Designing a minibinder against an LTD domain-containing protein

The site on this LTD domain-containing protein, from a marine sediment metagenome, posed a mixed chemical problem. A binder had to satisfy the backbone of an exposed β-strand and cover aromatic and aliphatic side chains, all amid lysines, arginines and glutamates. The starting design, a 71-residue minibinder, approached it with its first strand and an arginine-rich helix.

Target sequence: MDITKFLALWGAIFSTIAITWNIFRDVNDKGKLKIDAMIGEMVPDHTDKDYLVITITNIGRRPVLVKGWGGMKKKNVKGARGIYIIPRGLPRMLKEGEYHMEFTEDLSIISPELEKIHVWDSTGKEWKVSKKNLKCLFKDVQKINPDKNE

Starting binder: GDYFFRFEDDDGKNIKVFDEDGNLLYELDSSGSSSFSSSLSSEEREELLEKVRDARRFQRRQIRRRRRRRQ

Here is the predicted structure of the unmutated complex.
Amino acid sequence: MDITKFLALWGAIFSTIAITWNIFRDVNDKGKLKIDAMIGEMVPDHTDKDYLVITITNIGRRPVLVKGWGGMKKKNVKGARGIYIIPRGLPRMLKEGEYHMEFTEDLSIISPELEKIHVWDSTGKEWKVSKKNLKCLFKDVQKINPDKNE
Amino acid sequence: GDYFFRFEDDDGKNIKVFDEDGNLLYELDSSGSSSFSSSLSSEEREELLEKVRDARRFQRRQIRRRRRRRQ
Repeated sequence: MDITKFLALWGAIFSTIAITWNIFRDVNDKGKLKIDAMIGEMVPDHTDKDYLVITITNIGRRPVLVKGWGGMKKKNVKGARGIYIIPRGLPRMLKEGEYHMEFTEDLSIISPELEKIHVWDSTGKEWKVSKKNLKCLFKDVQKINPDKNE
Repeated sequence: GDYFFRFEDDDGKNIKVFDEDGNLLYELDSSGSSSFSSSLSSEEREELLEKVRDARRFQRRQIRRRRRRRQ
């Protein structure tokens, strides 16, 4: 292998690495939301009420305009199909690393019929609370109201 | 305060919107009749209608996606 062919080979390898790195950066150069949900209390509000707390965080590199959030029931379920909560503070632009918290005392949204909790943005894209997070919410609500006797 | 939207059907033809205290602020029934609470100003009604249209658009998109996931 002569020197010219050797240099051409390594040039091709480094060029391939550089192109791959640029593609990786371009794919990740977008808005991305992480949605976390929990049951909690508002402090210093001493109402003895539990709240559903939704935290919407922009973990991507581009701003995201958040428009609303809510829950959607499973297919073929009687009653209200969707419950959406749009606070007066939405739509809200979330820059990289910014977060927004939503609180509701209406825990009825967490029911066996619930398929998902989701958020939508200005492009119409859906962002969801994870299935694992939903299972934890259901368990926590059952501890609060095990048989709906309240 | 917050607006609580309840979609009573998949087509978004039956919508109720409540405030934090459970008071009905807006209703759209299946016949196409709509009504606002008298407590809402003209500006508040326009803001709410924009949110209704946006939430309705999102709901209908979700229902179309659900129908397609079968096959």

All structures and outcomes described here were computed, and none was tested experimentally. Each variant was compared with the parent sequence, meaning the best design up to that point.

1. F4I+D54Y+R66I+R70V had a strongly negative predicted effect. In the parent sequence, strand residue F4 lay against target I85 and T104. On the helix, D54 paired with target K67 and hydrogen-bonded to W120, while R66 reached target E115 and the K73 backbone. Tail residue R70 sat near the like charge of target K75. The variant had no reliable pose. Losing the salt bridges may have contributed, but no single mutation could be blamed.

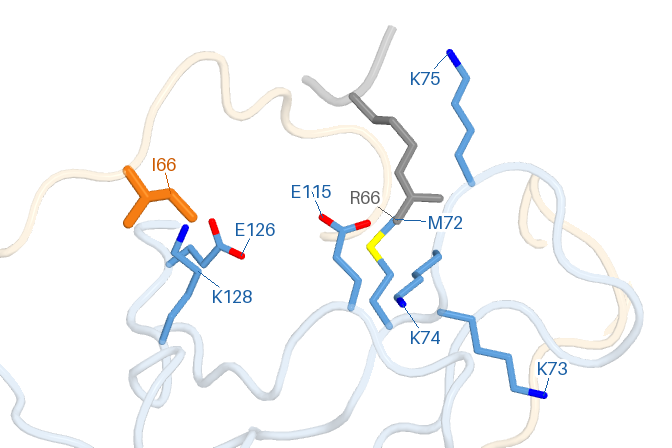
R66I laid onto the earlier pose near target M72, K73, K75 and E115, with the old side chain gray, the new one orange and target residues blue. Throughout, dashed lines are the polar contacts of just the one model drawn; the text counts only contacts that most of the models share.

2. With R66Q alone, predicted binding was weaker. The arginine, late in the helix, had rested on target M72 and K75, hydrogen-bonded to the K73 backbone and formed a salt bridge with E115. Glutamine is shorter and neutral, and perhaps could not hold that patch in this background, although the pose was too uncertain to show what it did.

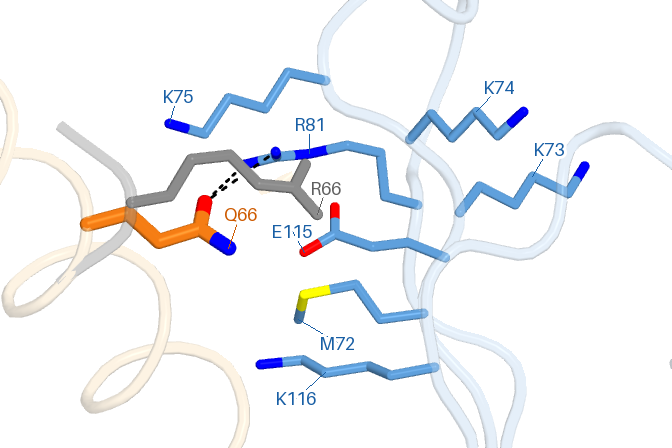
R66Q with target M72, K73, K75 and E115.

3. F58L made predicted binding much weaker. From the middle of the helix, F58 had nestled among target Y84, H118, W120 and E126. Leucine is still hydrophobic, yet the complex could no longer be placed with confidence. This largely aromatic cluster probably needed the breadth and flat face of the phenyl ring.

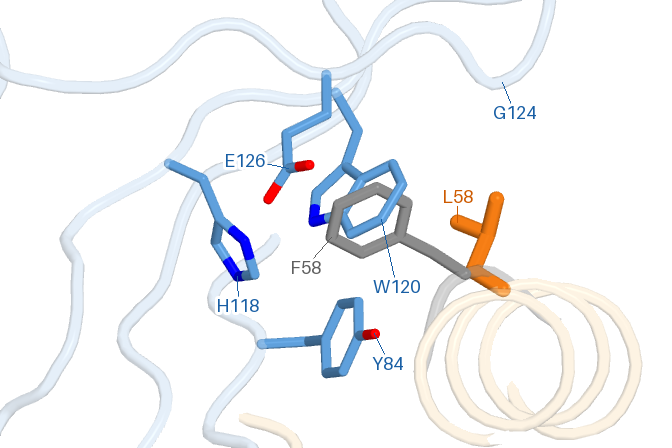
F58L with target Y84, H118, W120 and E126.

4. For Q59Y, the predicted effect was positive. The helix glutamine had touched target Y84 and hydrogen-bonded to it. Tyrosine gave up that bond but lay against both Y84 and target R81, suggesting that broader coverage was worth more here. Nearby, binder Q62 gained contact with target E126, while G1 and Y3 lost hydrogen bonds to target R88. This variant became the parent sequence.

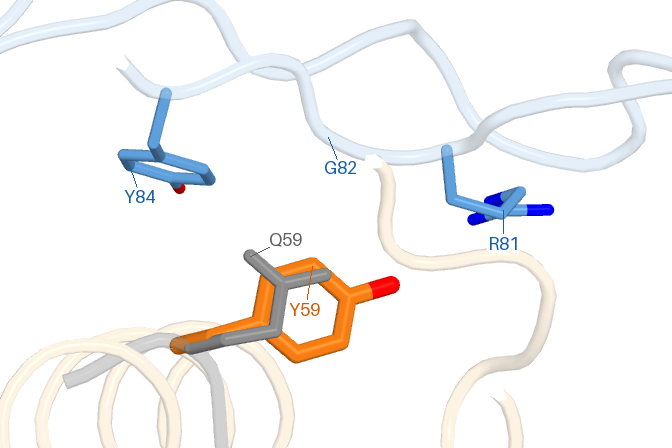
Q59Y with target R81, G82 and Y84.

5. F5L+R6P+E8D+D9I weakened predicted binding. In the first strand, F5 had paired with the target Y84 backbone and covered Y84 and I86, whereas L5 only grazed Y84. The pose shifted, and position 6 moved from target A80 to D106 and I109. In the following loop, D8 formed a salt bridge with target K73 and I9 paired with the G82 backbone. Proline lacks an amide hydrogen and may have distorted the strand, but its effect was not isolated.

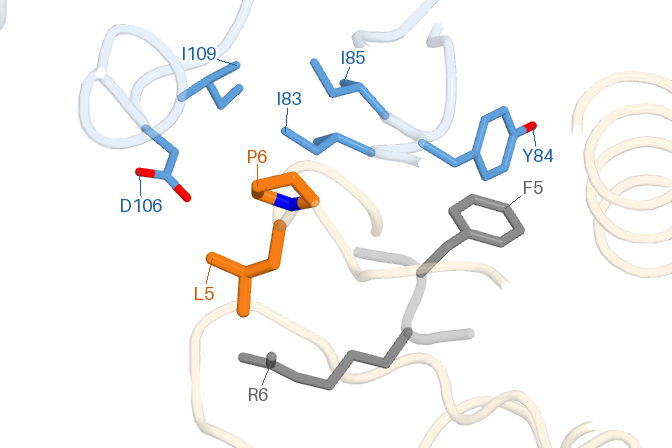
R6P and F5L with target I83, Y84, D106 and I109, the old binder laid onto the new pose.

6. R61Q left predicted binding essentially unchanged. The helix arginine had donated a hydrogen bond to the backbone of target G124, which glutamine hardly reached. That peripheral bond appeared to be worth little, and the parent sequence kept R61.

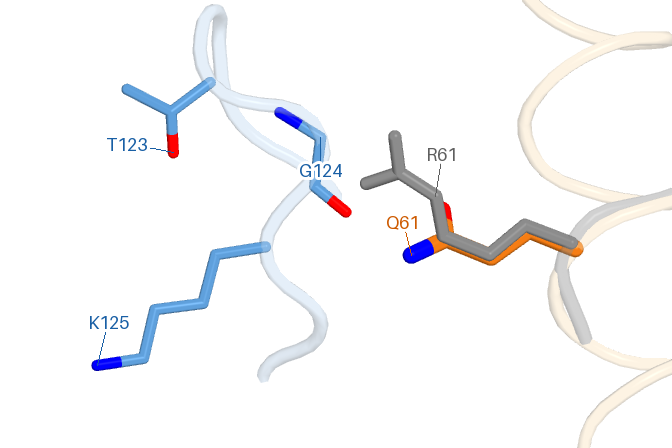
R61Q with target T123, G124 and K125.

7. The predicted effect of F58A was strongly negative. Alanine removed the ring that had sat among target Y84, H118, W120 and E126, and no dependable pose remained. Together with the leucine variant, this suggested that the helix relied on that ring as an anchor, even with Y59 beside it.

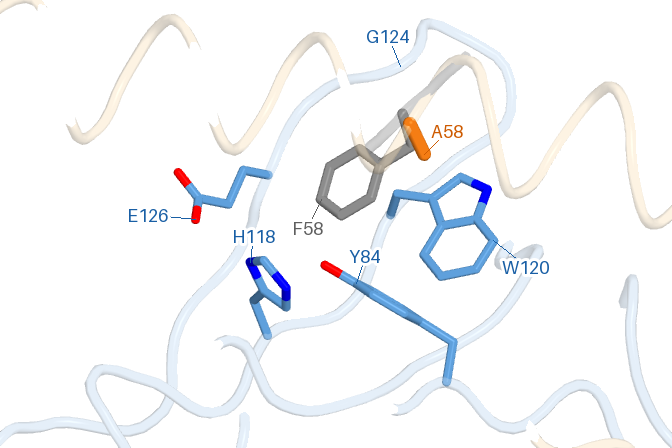
F58A laid onto the earlier pose, with target Y84, H118, W120 and E126.

8. I63L was about neutral in the prediction. Both isomers rested on target M72 from the helix, and binder Y59 also picked up contact with that methionine. The flexible M72 side chain seemed able to accommodate either branching pattern. The mutation was not kept.

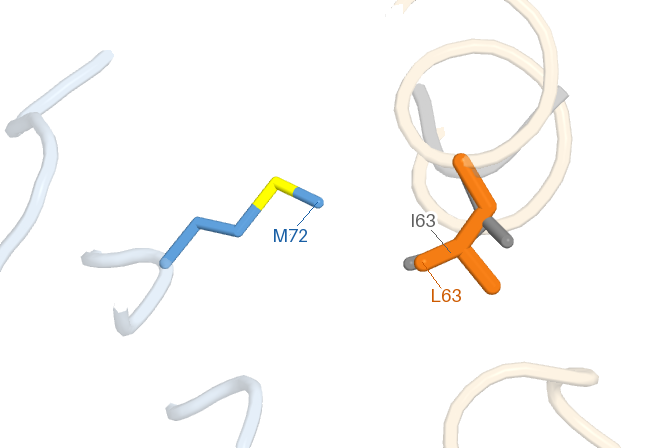
I63L with target M72.

9. E8D made no appreciable difference to predicted binding. The loop glutamate had leaned on target A80, while the shorter aspartate only brushed G79, A80 and R81. Binder R69 also lost a salt bridge with target E115. Neither contact seemed important, and E8 stayed.

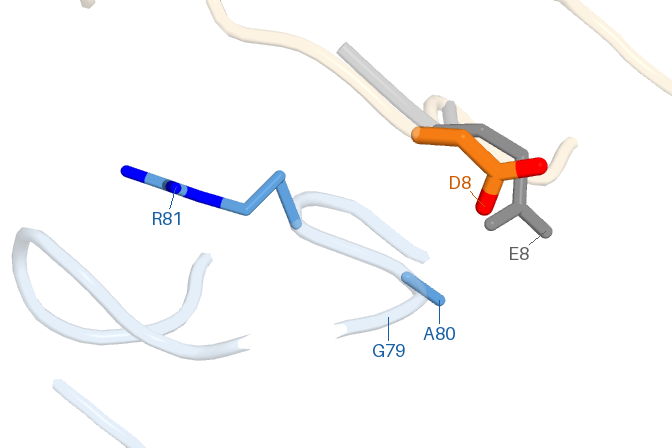
E8D with target G79, A80 and R81.

10. With D2L+F58Y+R61K+Q62E, predicted binding was far weaker. Near the N-terminus, D2 had contacted target P87 and R88. On the helix, F58 had occupied the aromatic cluster, R61 had bonded to target G124, and Q62 had touched target M72, H118 and E126 while hydrogen-bonding to K116. The variant gave no trustworthy pose. An added hydroxyl in the cluster or a new negative charge beside target E126 could each have been costly, but these explanations could not be separated.

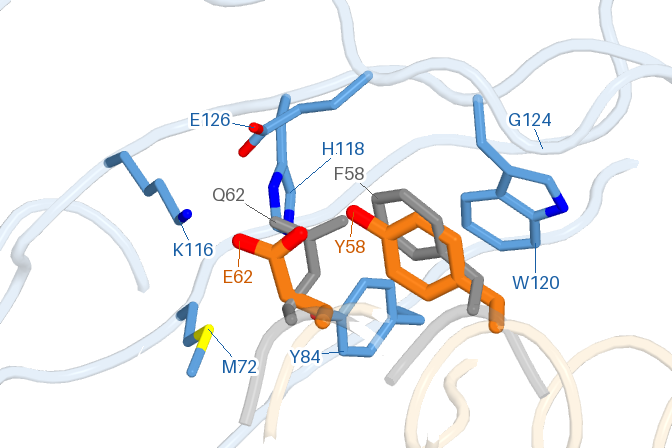
F58Y and Q62E laid onto the earlier pose, with target Y84, K116, H118, W120 and E126.

11. D2P strengthened predicted binding. Just before the first strand, the aspartate had touched target P87 and hydrogen-bonded to the R88 backbone, but it also sat near the like charge of target E102. Proline lay against both P87 and R88. Its ring restricts the backbone and may have steadied the entry to the strand, perhaps helped by removal of the repulsion. The mutation joined Q59Y in the parent sequence.

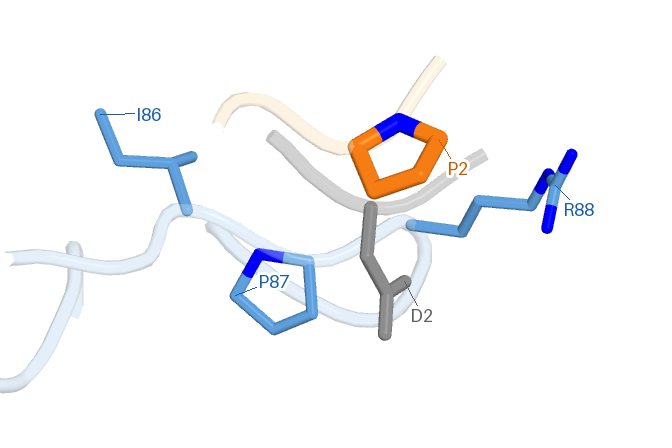
D2P with target I86, P87 and R88.

12. Predicted binding stayed about level with F5I. Like phenylalanine, isoleucine paired with the target Y84 backbone and covered Y84 and I86, although binder Q62 lost its contacts with target K116 and H118. A β-branched residue suits a strand, and an aromatic ring seemed unnecessary here. The parent sequence was retained.

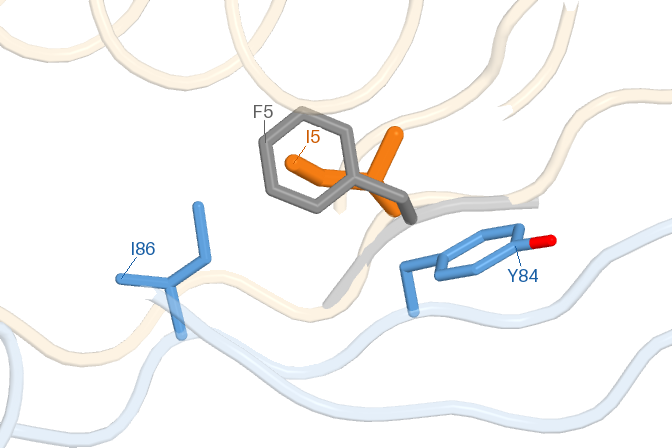
F5I with target Y84 and I86.

13. F4H+F5I+R6E+K51A had a positive predicted effect. Along the strand, H4 kept contact with target I85, I5 held Y84 but no longer I86, and E6 lay on A80 and I83 as arginine had. On the helix, A51 scarcely reached target I86, which lysine had touched. Contacts were lost rather than gained, so they did not explain the result. Less positive charge near a basic target surface may have helped, but no one mutation could be credited. All four were carried forward.

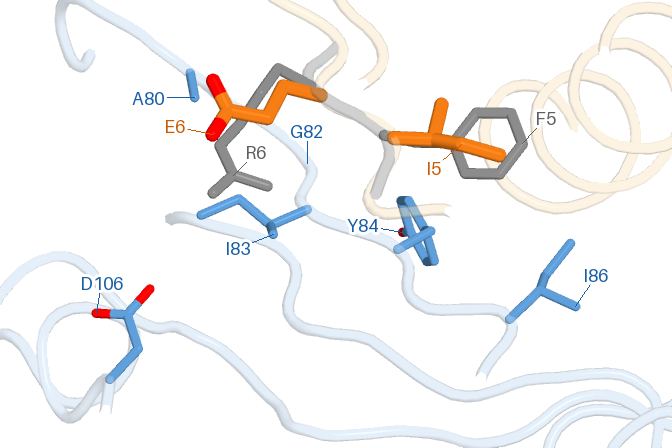
F5I and R6E with target A80, I83, Y84 and I86.

14. The predicted effect of P2I was negative. Isoleucine touched target P87 and R88 just as proline had, and binder D54 even regained packing against target K67, so the contacts did not account for the decline. Since both residues are uncharged, proline's advantage more likely came from its ring shape or backbone restraint. P2 remained.

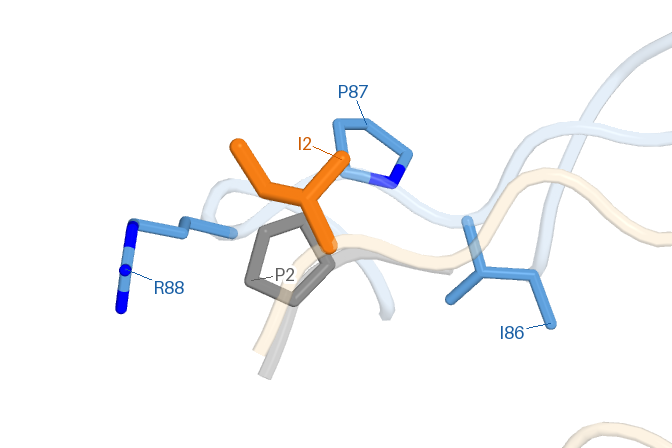
P2I with target I86, P87 and R88.

15. R66H changed predicted binding very little. Arginine had lain along target K74 and K75, bonded to the K73 backbone and paired with E115. Histidine kept only a hydrogen bond to E115, while binder E8 and I63 gained contact with target A80 and R81, respectively. Arginine was therefore not indispensable here. The contrast with glutamine could reflect either the side chain or the improved parent sequence, which kept R66.

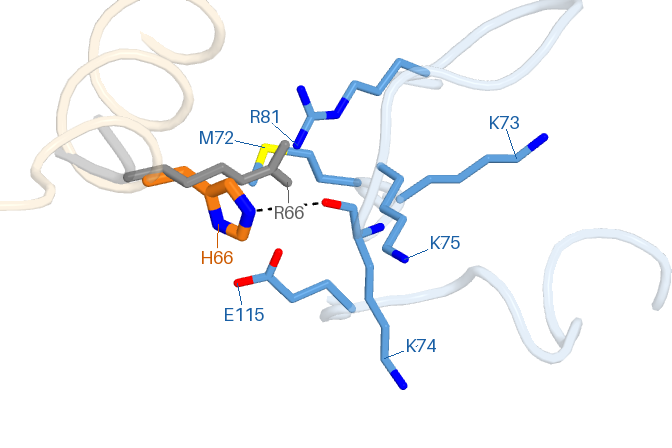
R66H with target K73, K74, K75 and E115.

16. For E6V, the prediction showed no real change. Valine covered target A80 and I83 from the strand just as glutamate had, and binder Y59 traded contact with target G82 for R81. A negative charge at position 6 was apparently not required, though E6 was retained.

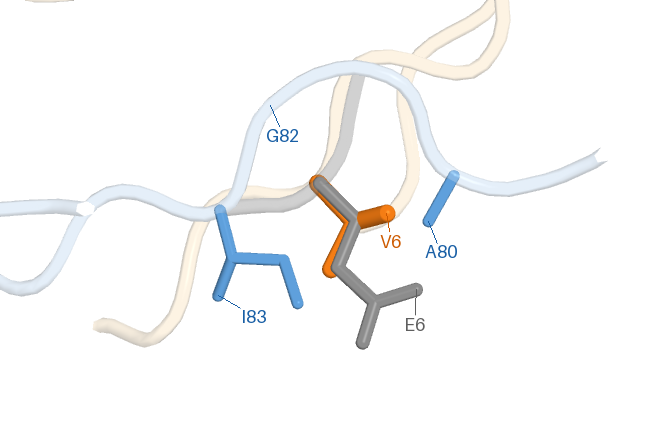
E6V with target A80, G82 and I83.

17. Q71D had a negligible predicted effect. Neither residue made a lasting contact with the target from the binder's C-terminus. A charge on this probably mobile tail seemed to offer nothing, and the mutation was dropped.

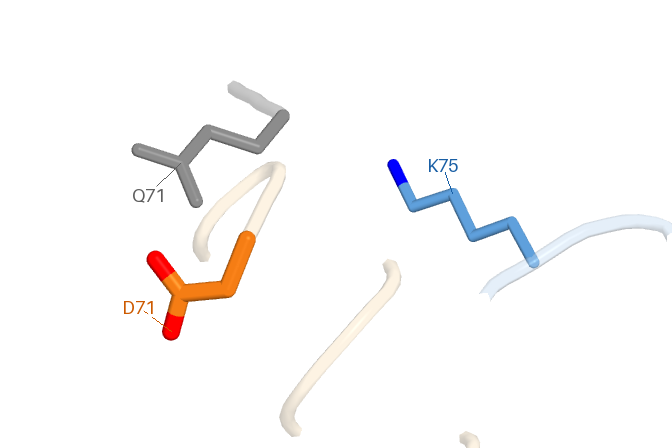
Q71D with target K75.

18. Y3E weakened predicted binding sharply. Tyrosine had paired with the target I86 backbone at the start of the strand. Glutamate kept that pairing and added a salt bridge with target R88 and a hydrogen bond to T104. However, binder P2 slid from target P87 and R88 onto I86, and binder E6 lost target I83. The new polar contacts may have come at the cost of a well-seated strand, and Y3 stayed.

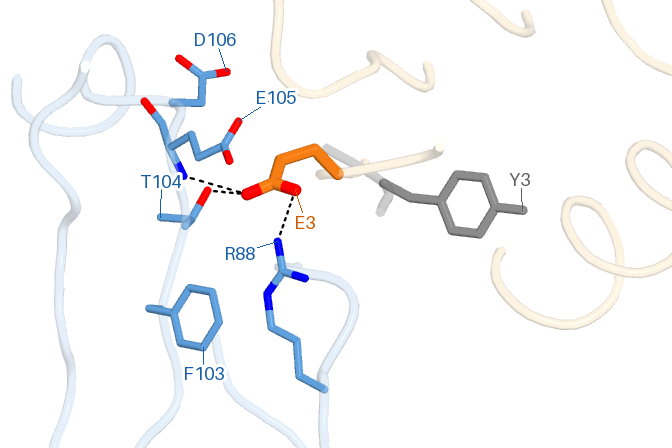
Y3E with target R88, T104 and D106, the old binder laid onto the new pose.

The best design overall was variant 13, carrying D2P+F4H+F5I+R6E+K51A+Q59Y. Its predicted binding was far stronger than that of the starting design, and its interface was modelled with confidence.

Final binder: GPYHIEFEDDDGKNIKVFDEDGNLLYELDSSGSSSFSSSLSSEEREELLEAVRDARRFYRRQIRRRRRRRQ

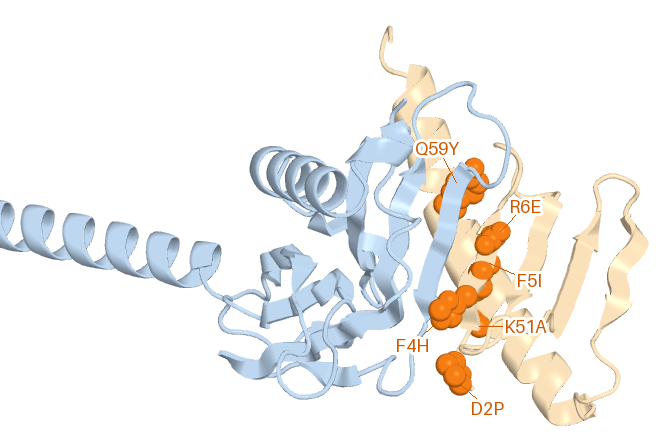
The whole final complex, with the target pale blue, the binder pale orange and side chains that differ from the start as orange spheres.

The predictions favored a binder that paired its strand with the target's, through backbone bonds from binder positions 3, 5 and 7 to target I86, Y84, G82 and R81. Proline was preferred at position 2 and tyrosine over glutamate at 3, while 5 accepted phenylalanine or isoleucine and 6 accepted glutamate or valine. On the helix, they favored phenylalanine at 58 among target Y84, H118, W120 and E126, tyrosine at 59 over Y84, and isoleucine or leucine at 63 against M72. Position 66 did well with arginine or histidine reaching target E115. Salt bridges from binder D10, E20, D54 and R65 to target R81, R88, K67 and E126 ringed this core, though none was tested alone, and binder positions 8, 61 and 71 tolerated the changes tried. The predictions argued against shrinking F58, putting glutamine at 66, or adding charged contacts at the expense of the strand's packing.